# Side-chain changes in a minibinder against a glycerol-3-phosphate dehydrogenase domain

The target was glycerol-3-phosphate dehydrogenase NAD-dependent N-terminal domain-containing protein, from Bilateria.

Target sequence: MSFKTKTPLKVAIIGSGNWGSAIAKIVGVNAAKYEEFDYTVKFWVLDETIDGRKLTEIINTQHENVKYLPGHKLSVNVVAVPDLVETAKDADILIFVLPHQFIRRTVDTLAGKIKPSAFAISLIKVG

Starting binder sequence: GAVRITFIARVPEGGDAEEIARKSLRILKWLMKEPFPESTEEQRRRKVRRIEAAFREFLERLKAVAEASRGLPPDDVPWVPGEITLPDAQ

Predicted complex (target, then binder):
Amino acid sequence: MSFKTKTPLKVAIIGSGNWGSAIAKIVGVNAAKYEEFDYTVKFWVLDETIDGRKLTEIINTQHENVKYLPGHKLSVNVVAVPDLVETAKDADILIFVLPHQFIRRTVDTLAGKIKPSAFAISLIKVG
Amino acid sequence: GAVRITFIARVPEGGDAEEIARKSLRILKWLMKEPFPESTEEQRRRKVRRIEAAFREFLERLKAVAEASRGLPPDDVPWVPGEITLPDAQ
């Protein structure tokens, strides 16, 4: 006998520049609204140091990407994670928002380490 | 310019292709329906219609591949790609 349960879908955002942070803001608000999505949205953020503090710590305590989207609050359910694999490994939906030159290395790092059932979306500006 | 949206998925054994596509489409719609200063309501509606059409075609491919893959080991189920390009000025 098994219970019929719906596990909320986990969403991860890979890329923390201006555009990635704007997407994280939108996704964070909406994932918190709907039961089919897990509350926590993981957000891969390179762990830069800003005035002696790690950017991930700043985001996770002050809820603002002070470097790439200053002046805009991220909802508290957007959690900055410095490790790429830890950000992505449990995700059901992956949103890649990376400059073109970083995509290959990121994909190579993640090869074999994401869920087989994951759905991946990549957003790239083209001219 | 434009934005190229690339997506890839597969339907795990026993999975529901329509559910996977629907959930993924919801996220893209969130991204296109939010009011951005440079987007009009008509531009946003047009982008949503284009994405919906692309996902209907993608769903048919997912269903076809899932049917053809019945009985395969999970790791042998092929990934199904999709793509749409949305002009910035549309």

However plausible, the structures and binding effects described here were computed, not measured.

1. Round 1 made the change R26L in the binder's first helix, where the arginine lay against target Y34 and formed a salt bridge with target E36. The change was computed to be neutral, so the starting sequence remained the working design. The leucine settled against target F37, and that nonpolar contact may have offset the lost charge pair.

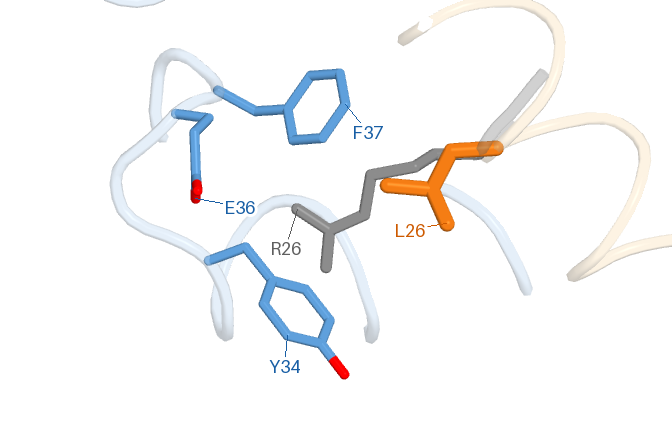
R26L, with the old side chain in gray, the new one in orange, and target Y34, E36 and F37 in blue. In every panel, a dashed line is a polar contact in that particular model; a bond that most other predictions lack is treated as absent in the text.

2. E34M replaced a glutamate farther along the same helix that rested on target I26. It was computed to be unfavorable and was dropped. Methionine reached target A22 and I23 as well as I26, so the contacts alone did not explain the result. This site may prefer a polar side chain.

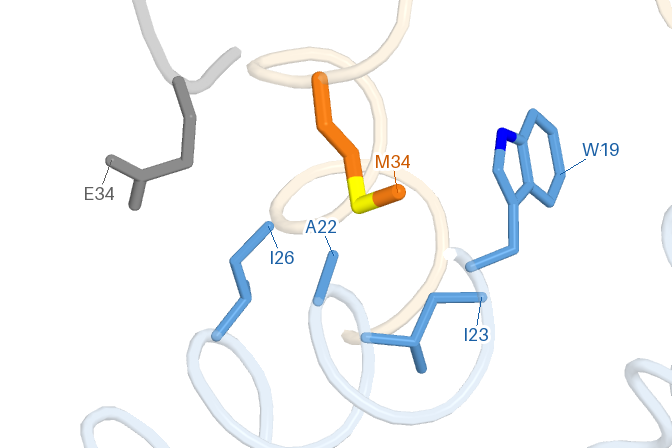
E34M near target W19, A22, I23 and I26, with the old binder superimposed on the new pose.

3. G15V/K23I altered a loop glycine with no steady target contact and a first-helix lysine lying against target L9 and E36. The pair was computed to be favorable and became the working design. V15 met target S117, while I23 kept target L9 and exchanged E36 for F37. Elsewhere, binder E19 gained a salt bridge to target K6, and binder I27 lost target V11. Added nonpolar packing probably helped, but neither change could be credited alone.

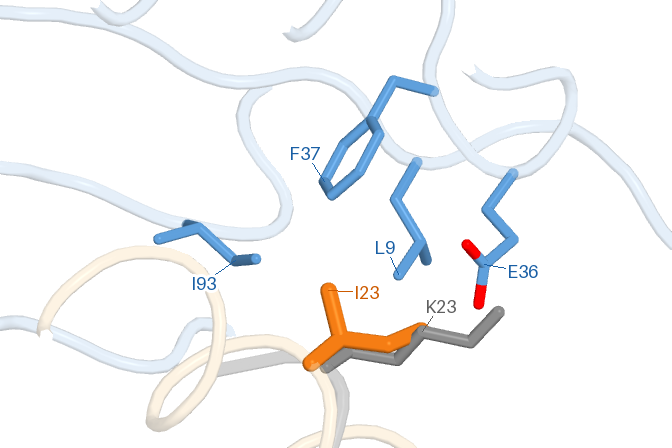
K23I among target L9, E36, F37 and I93.

4. I5Q fell in the binder's first strand, which paired with a target strand; the isoleucine leaned on target L123. This was computed to be strongly unfavorable, and isoleucine was kept. Glutamine only grazed target L123 and I124. Although binder T6 and F7 gained contacts, binder R10 and P12 lost their hold on target P116. A polar amide probably suited this nonpolar site poorly, with effects reaching the adjoining loop.

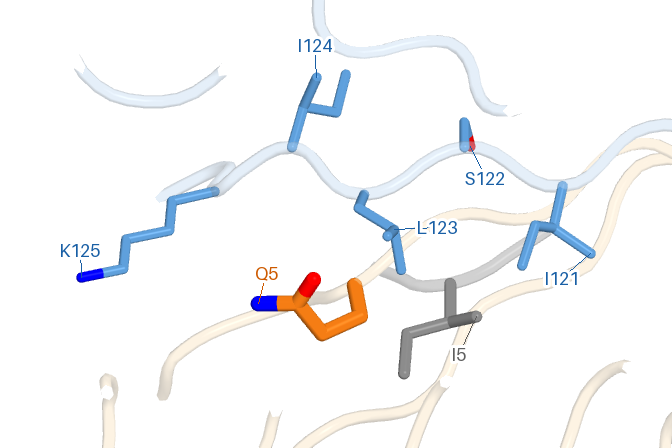
I5Q beside the target strand from I121 to K125.

5. V3Y/E34F put aromatic rings in place of a first-strand valine touching target W19 and the helix glutamate on target I26. Computed to be unfavorable, the pair was set aside. Y3 contacted target W19 and K125, and F34 contacted target W19, A22 and I26. Two large rings may have crowded W19, or losing the glutamate may have been costly, as round 2 suggested; the effects could not be separated.

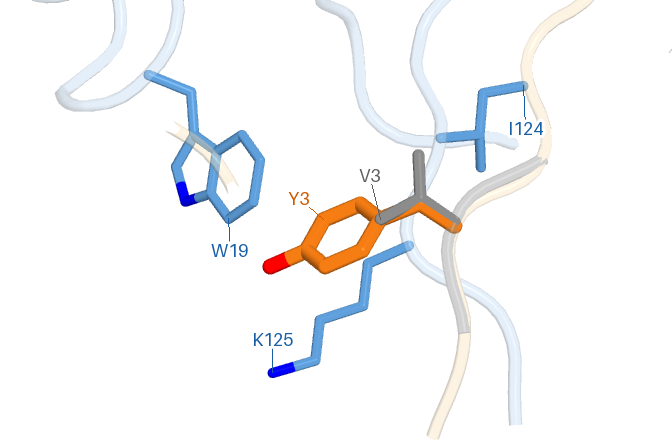
V3Y with target W19, I124 and K125.

6. In the binder's second helix, F55L shortened a side chain that had touched target F119. The change was computed to be favorable and joined the working design. Leucine made no lasting target contact, so the interface offered no direct explanation. Possibly the smaller residue fitted the binder's own core better or eased crowding around F119.

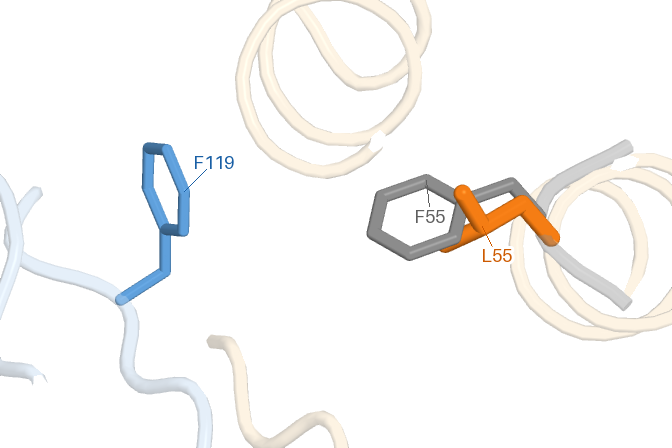
F55L and target F119.

7. A2G/S24A trimmed a first-strand alanine whose backbone hydrogen-bonded to that of target V126, and a first-helix serine that brushed target F119 and I121. Together they were computed to make little difference and were not adopted. Glycine kept the backbone bond, A24 packed against target F119, and binder F36 picked up target A22. Either both changes mattered little, or their effects canceled.

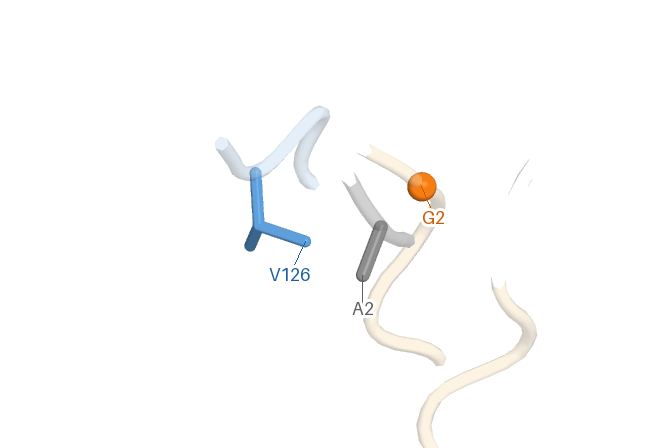
A2G next to target V126.

8. I27S replaced a first-helix isoleucine nestled among target F37, I93 and I121. It was computed to be highly unfavorable and was discarded. Serine kept only a glancing contact with target I93. Despite some new contacts elsewhere, binder R22 lost its salt bridge to target E36, and binder I23 lost target F119. The small polar side chain most likely left a hydrophobic pocket unfilled.

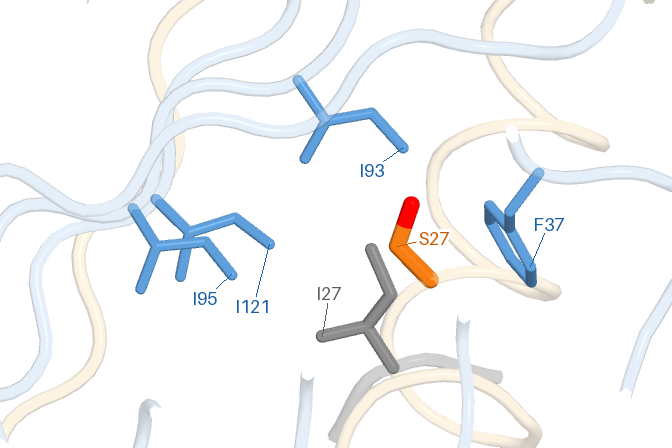
I27S among target F37, I93, I95 and I121.

9. One helical turn along, W30L removed an indole that spanned target V27, N30, Y34 and F37. The computed effect was strongly unfavorable, so tryptophan stayed. Leucine touched target V11, V27, A31 and F37, and its backbone hydrogen-bonded to target N30. Its contact with target Y34 was gone, however, as was the salt bridge from binder R22 to target E36. The binder seemed to shift to seat the smaller residue, without making up for the broad ring.

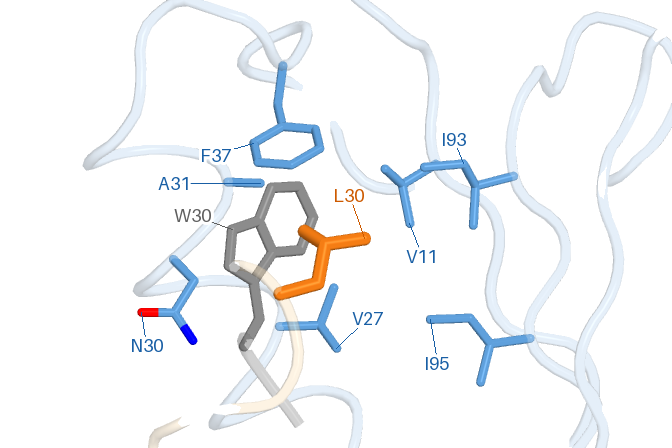
W30L with target V11, V27, N30, A31, F37, I93 and I95, the old binder overlaid on the new pose.

10. T6I changed a first-strand threonine held to target S122 by hydrogen bonding between the backbones. It was computed to be neutral, leaving the working design as it was. Isoleucine preserved the pairing, though binder R4 no longer rested on target V126. The position apparently contributed mostly through its main chain.

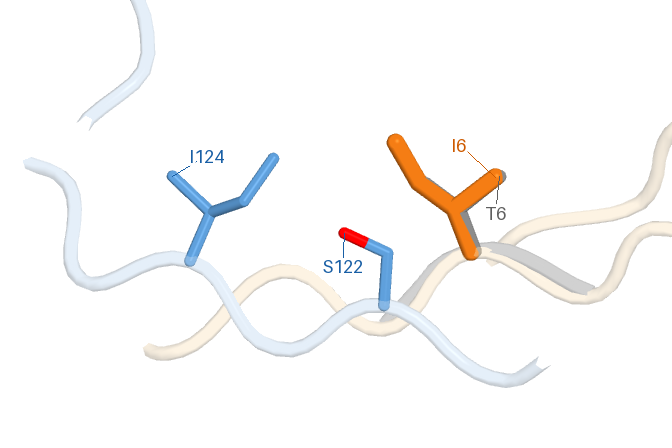
T6I beside target S122 and I124.

11. I5V took one carbon from the strand isoleucine, which in the working design only skimmed target I121, S122 and L123. The result was computed to be neither favorable nor unfavorable, and the change was not kept. Valine sat against target L123. Set beside I5Q, this suggested that a nonpolar, beta-branched residue, well suited to a strand, mattered more than exact size.

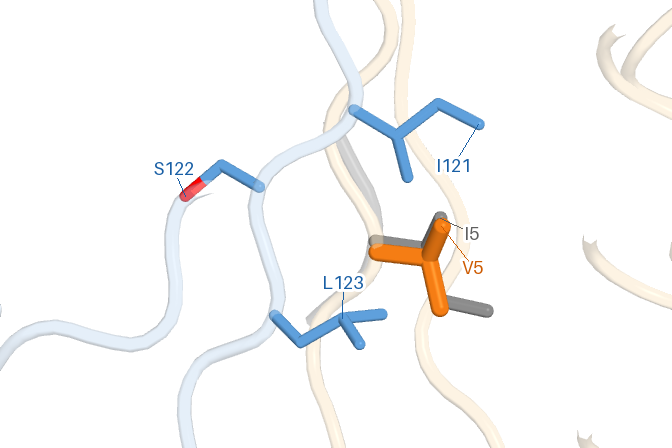
I5V alongside target I121, S122 and L123.

12. T6R placed a long, charged side chain at the strand position paired with target S122. With its effect computed to be neutral, it was left out. The backbone bond survived, while binder E19 lost its salt bridge to target K6 and binder I27 lost target F37. That threonine, isoleucine and arginine fared alike again pointed to a main-chain role.

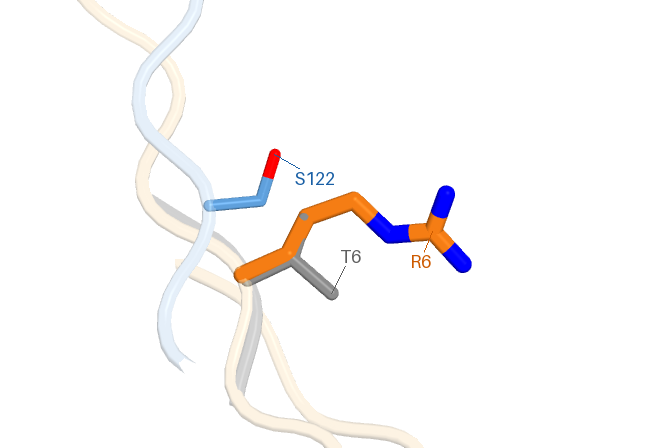
T6R opposite target S122.

13. L28K exchanged a first-helix leucine that lay on target I121. This was computed to be very unfavorable and was rejected. Lysine stretched across target I121 and L123 and hydrogen-bonded to the backbone of target S122. Binder V3 moved from target W19 to L123, and binder R4 picked up target H100. The likely cost was burying a charge among nonpolar residues, which a hydrogen bond seldom repays.

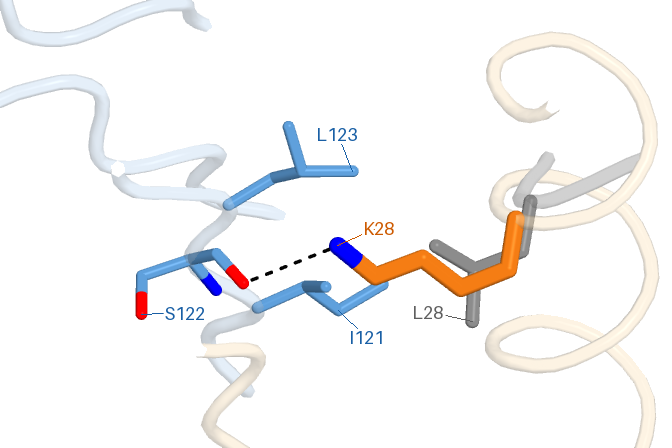
L28K with target I121, S122 and L123.

14. I27L swapped the helix isoleucine between target F37, I93 and I121 for its isomer. The swap was computed to be neutral, and the working design retained isoleucine. Leucine touched the same target residues. Taken with I27S, this implied that the pocket needed hydrophobic bulk but tolerated different branching.

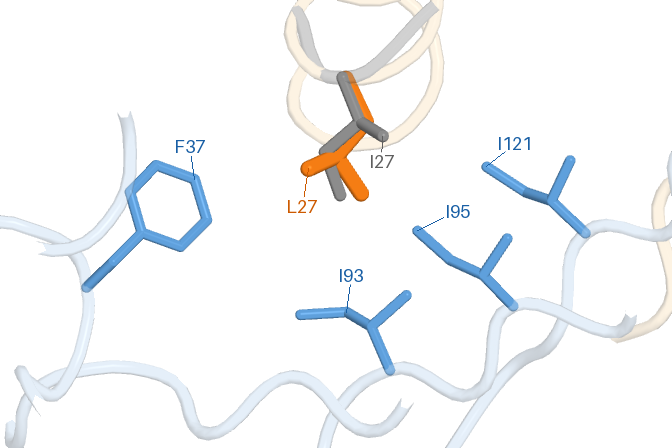
I27L among target F37, I93, I95 and I121.

15. W30F substituted a single aromatic ring for the indole covering target V27, N30, Y34 and F37. It was computed to be strongly unfavorable and was not carried forward. Phenylalanine held target N30, Y34 and F37 but missed V27. As with leucine, binder R22 lost target E36, while other binder residues gained contact with target F119. Aromatic character alone seemed insufficient, since only tryptophan reached both target V27 and Y34.

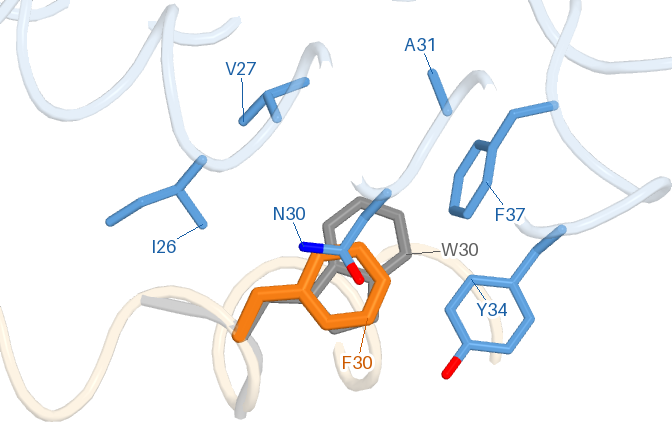
W30F with target I26, V27, N30, A31, Y34 and F37.

16. P35L replaced a proline at the end of the first helix that touched target W19. This change was computed to be favorable and entered the working design. Leucine bridged target W19 and L123, neighboring binder E34 gained packing and a hydrogen bond with W19, and binder I8 met target A120. The salt bridge from binder E19 to target K6 was lost. Leucine probably filled the nonpolar space better, and restoring a backbone NH may also have steadied the helix.

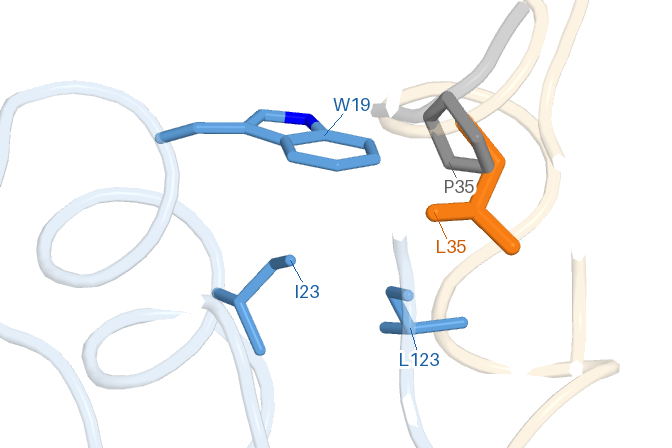
P35L near target W19, I23 and L123.

The best design overall carried G15V/K23I/P35L/F55L and was computed to be far more favorable than the start, with a confidently predicted interface.

Final binder sequence: GAVRITFIARVPEGVDAEEIARISLRILKWLMKELFPESTEEQRRRKVRRIEAALREFLERLKAVAEASRGLPPDDVPWVPGEITLPDAQ

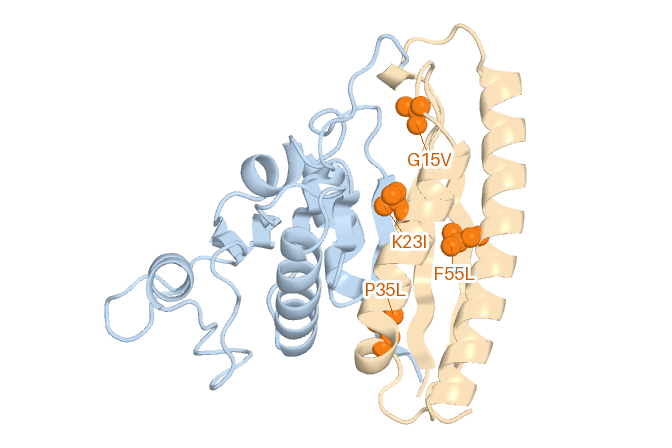
The whole final complex, with the target pale blue, the binder pale orange, and the side chains changed by G15V/K23I/P35L/F55L as orange spheres.

Against this target, the predictions favored a binder strand paired through its backbone with target A120, S122, I124 and V126, beside a helix presenting a hydrophobic face. In the strand, position 5 needed a nonpolar residue such as isoleucine or valine, whereas position 6 accepted very different side chains. On the helix, the predicted anchors were isoleucine or leucine at 27, leucine at 28 and tryptophan at 30. Leucine at 35, reaching target W19 and L123, was also favored, as were leucine at 55 and the combination of valine at 15 with isoleucine at 23.

The predictions argued against polar or charged residues at binder positions 5, 27 and 28, smaller side chains at 30, and hydrophobic replacements for the glutamate at 34. The salt bridges from binder E19 and R26 appeared dispensable, and extra contacts did not by themselves improve predicted binding. What the models favored was nonpolar side chains sized to fit the target's hydrophobic surface, with no charge buried in it.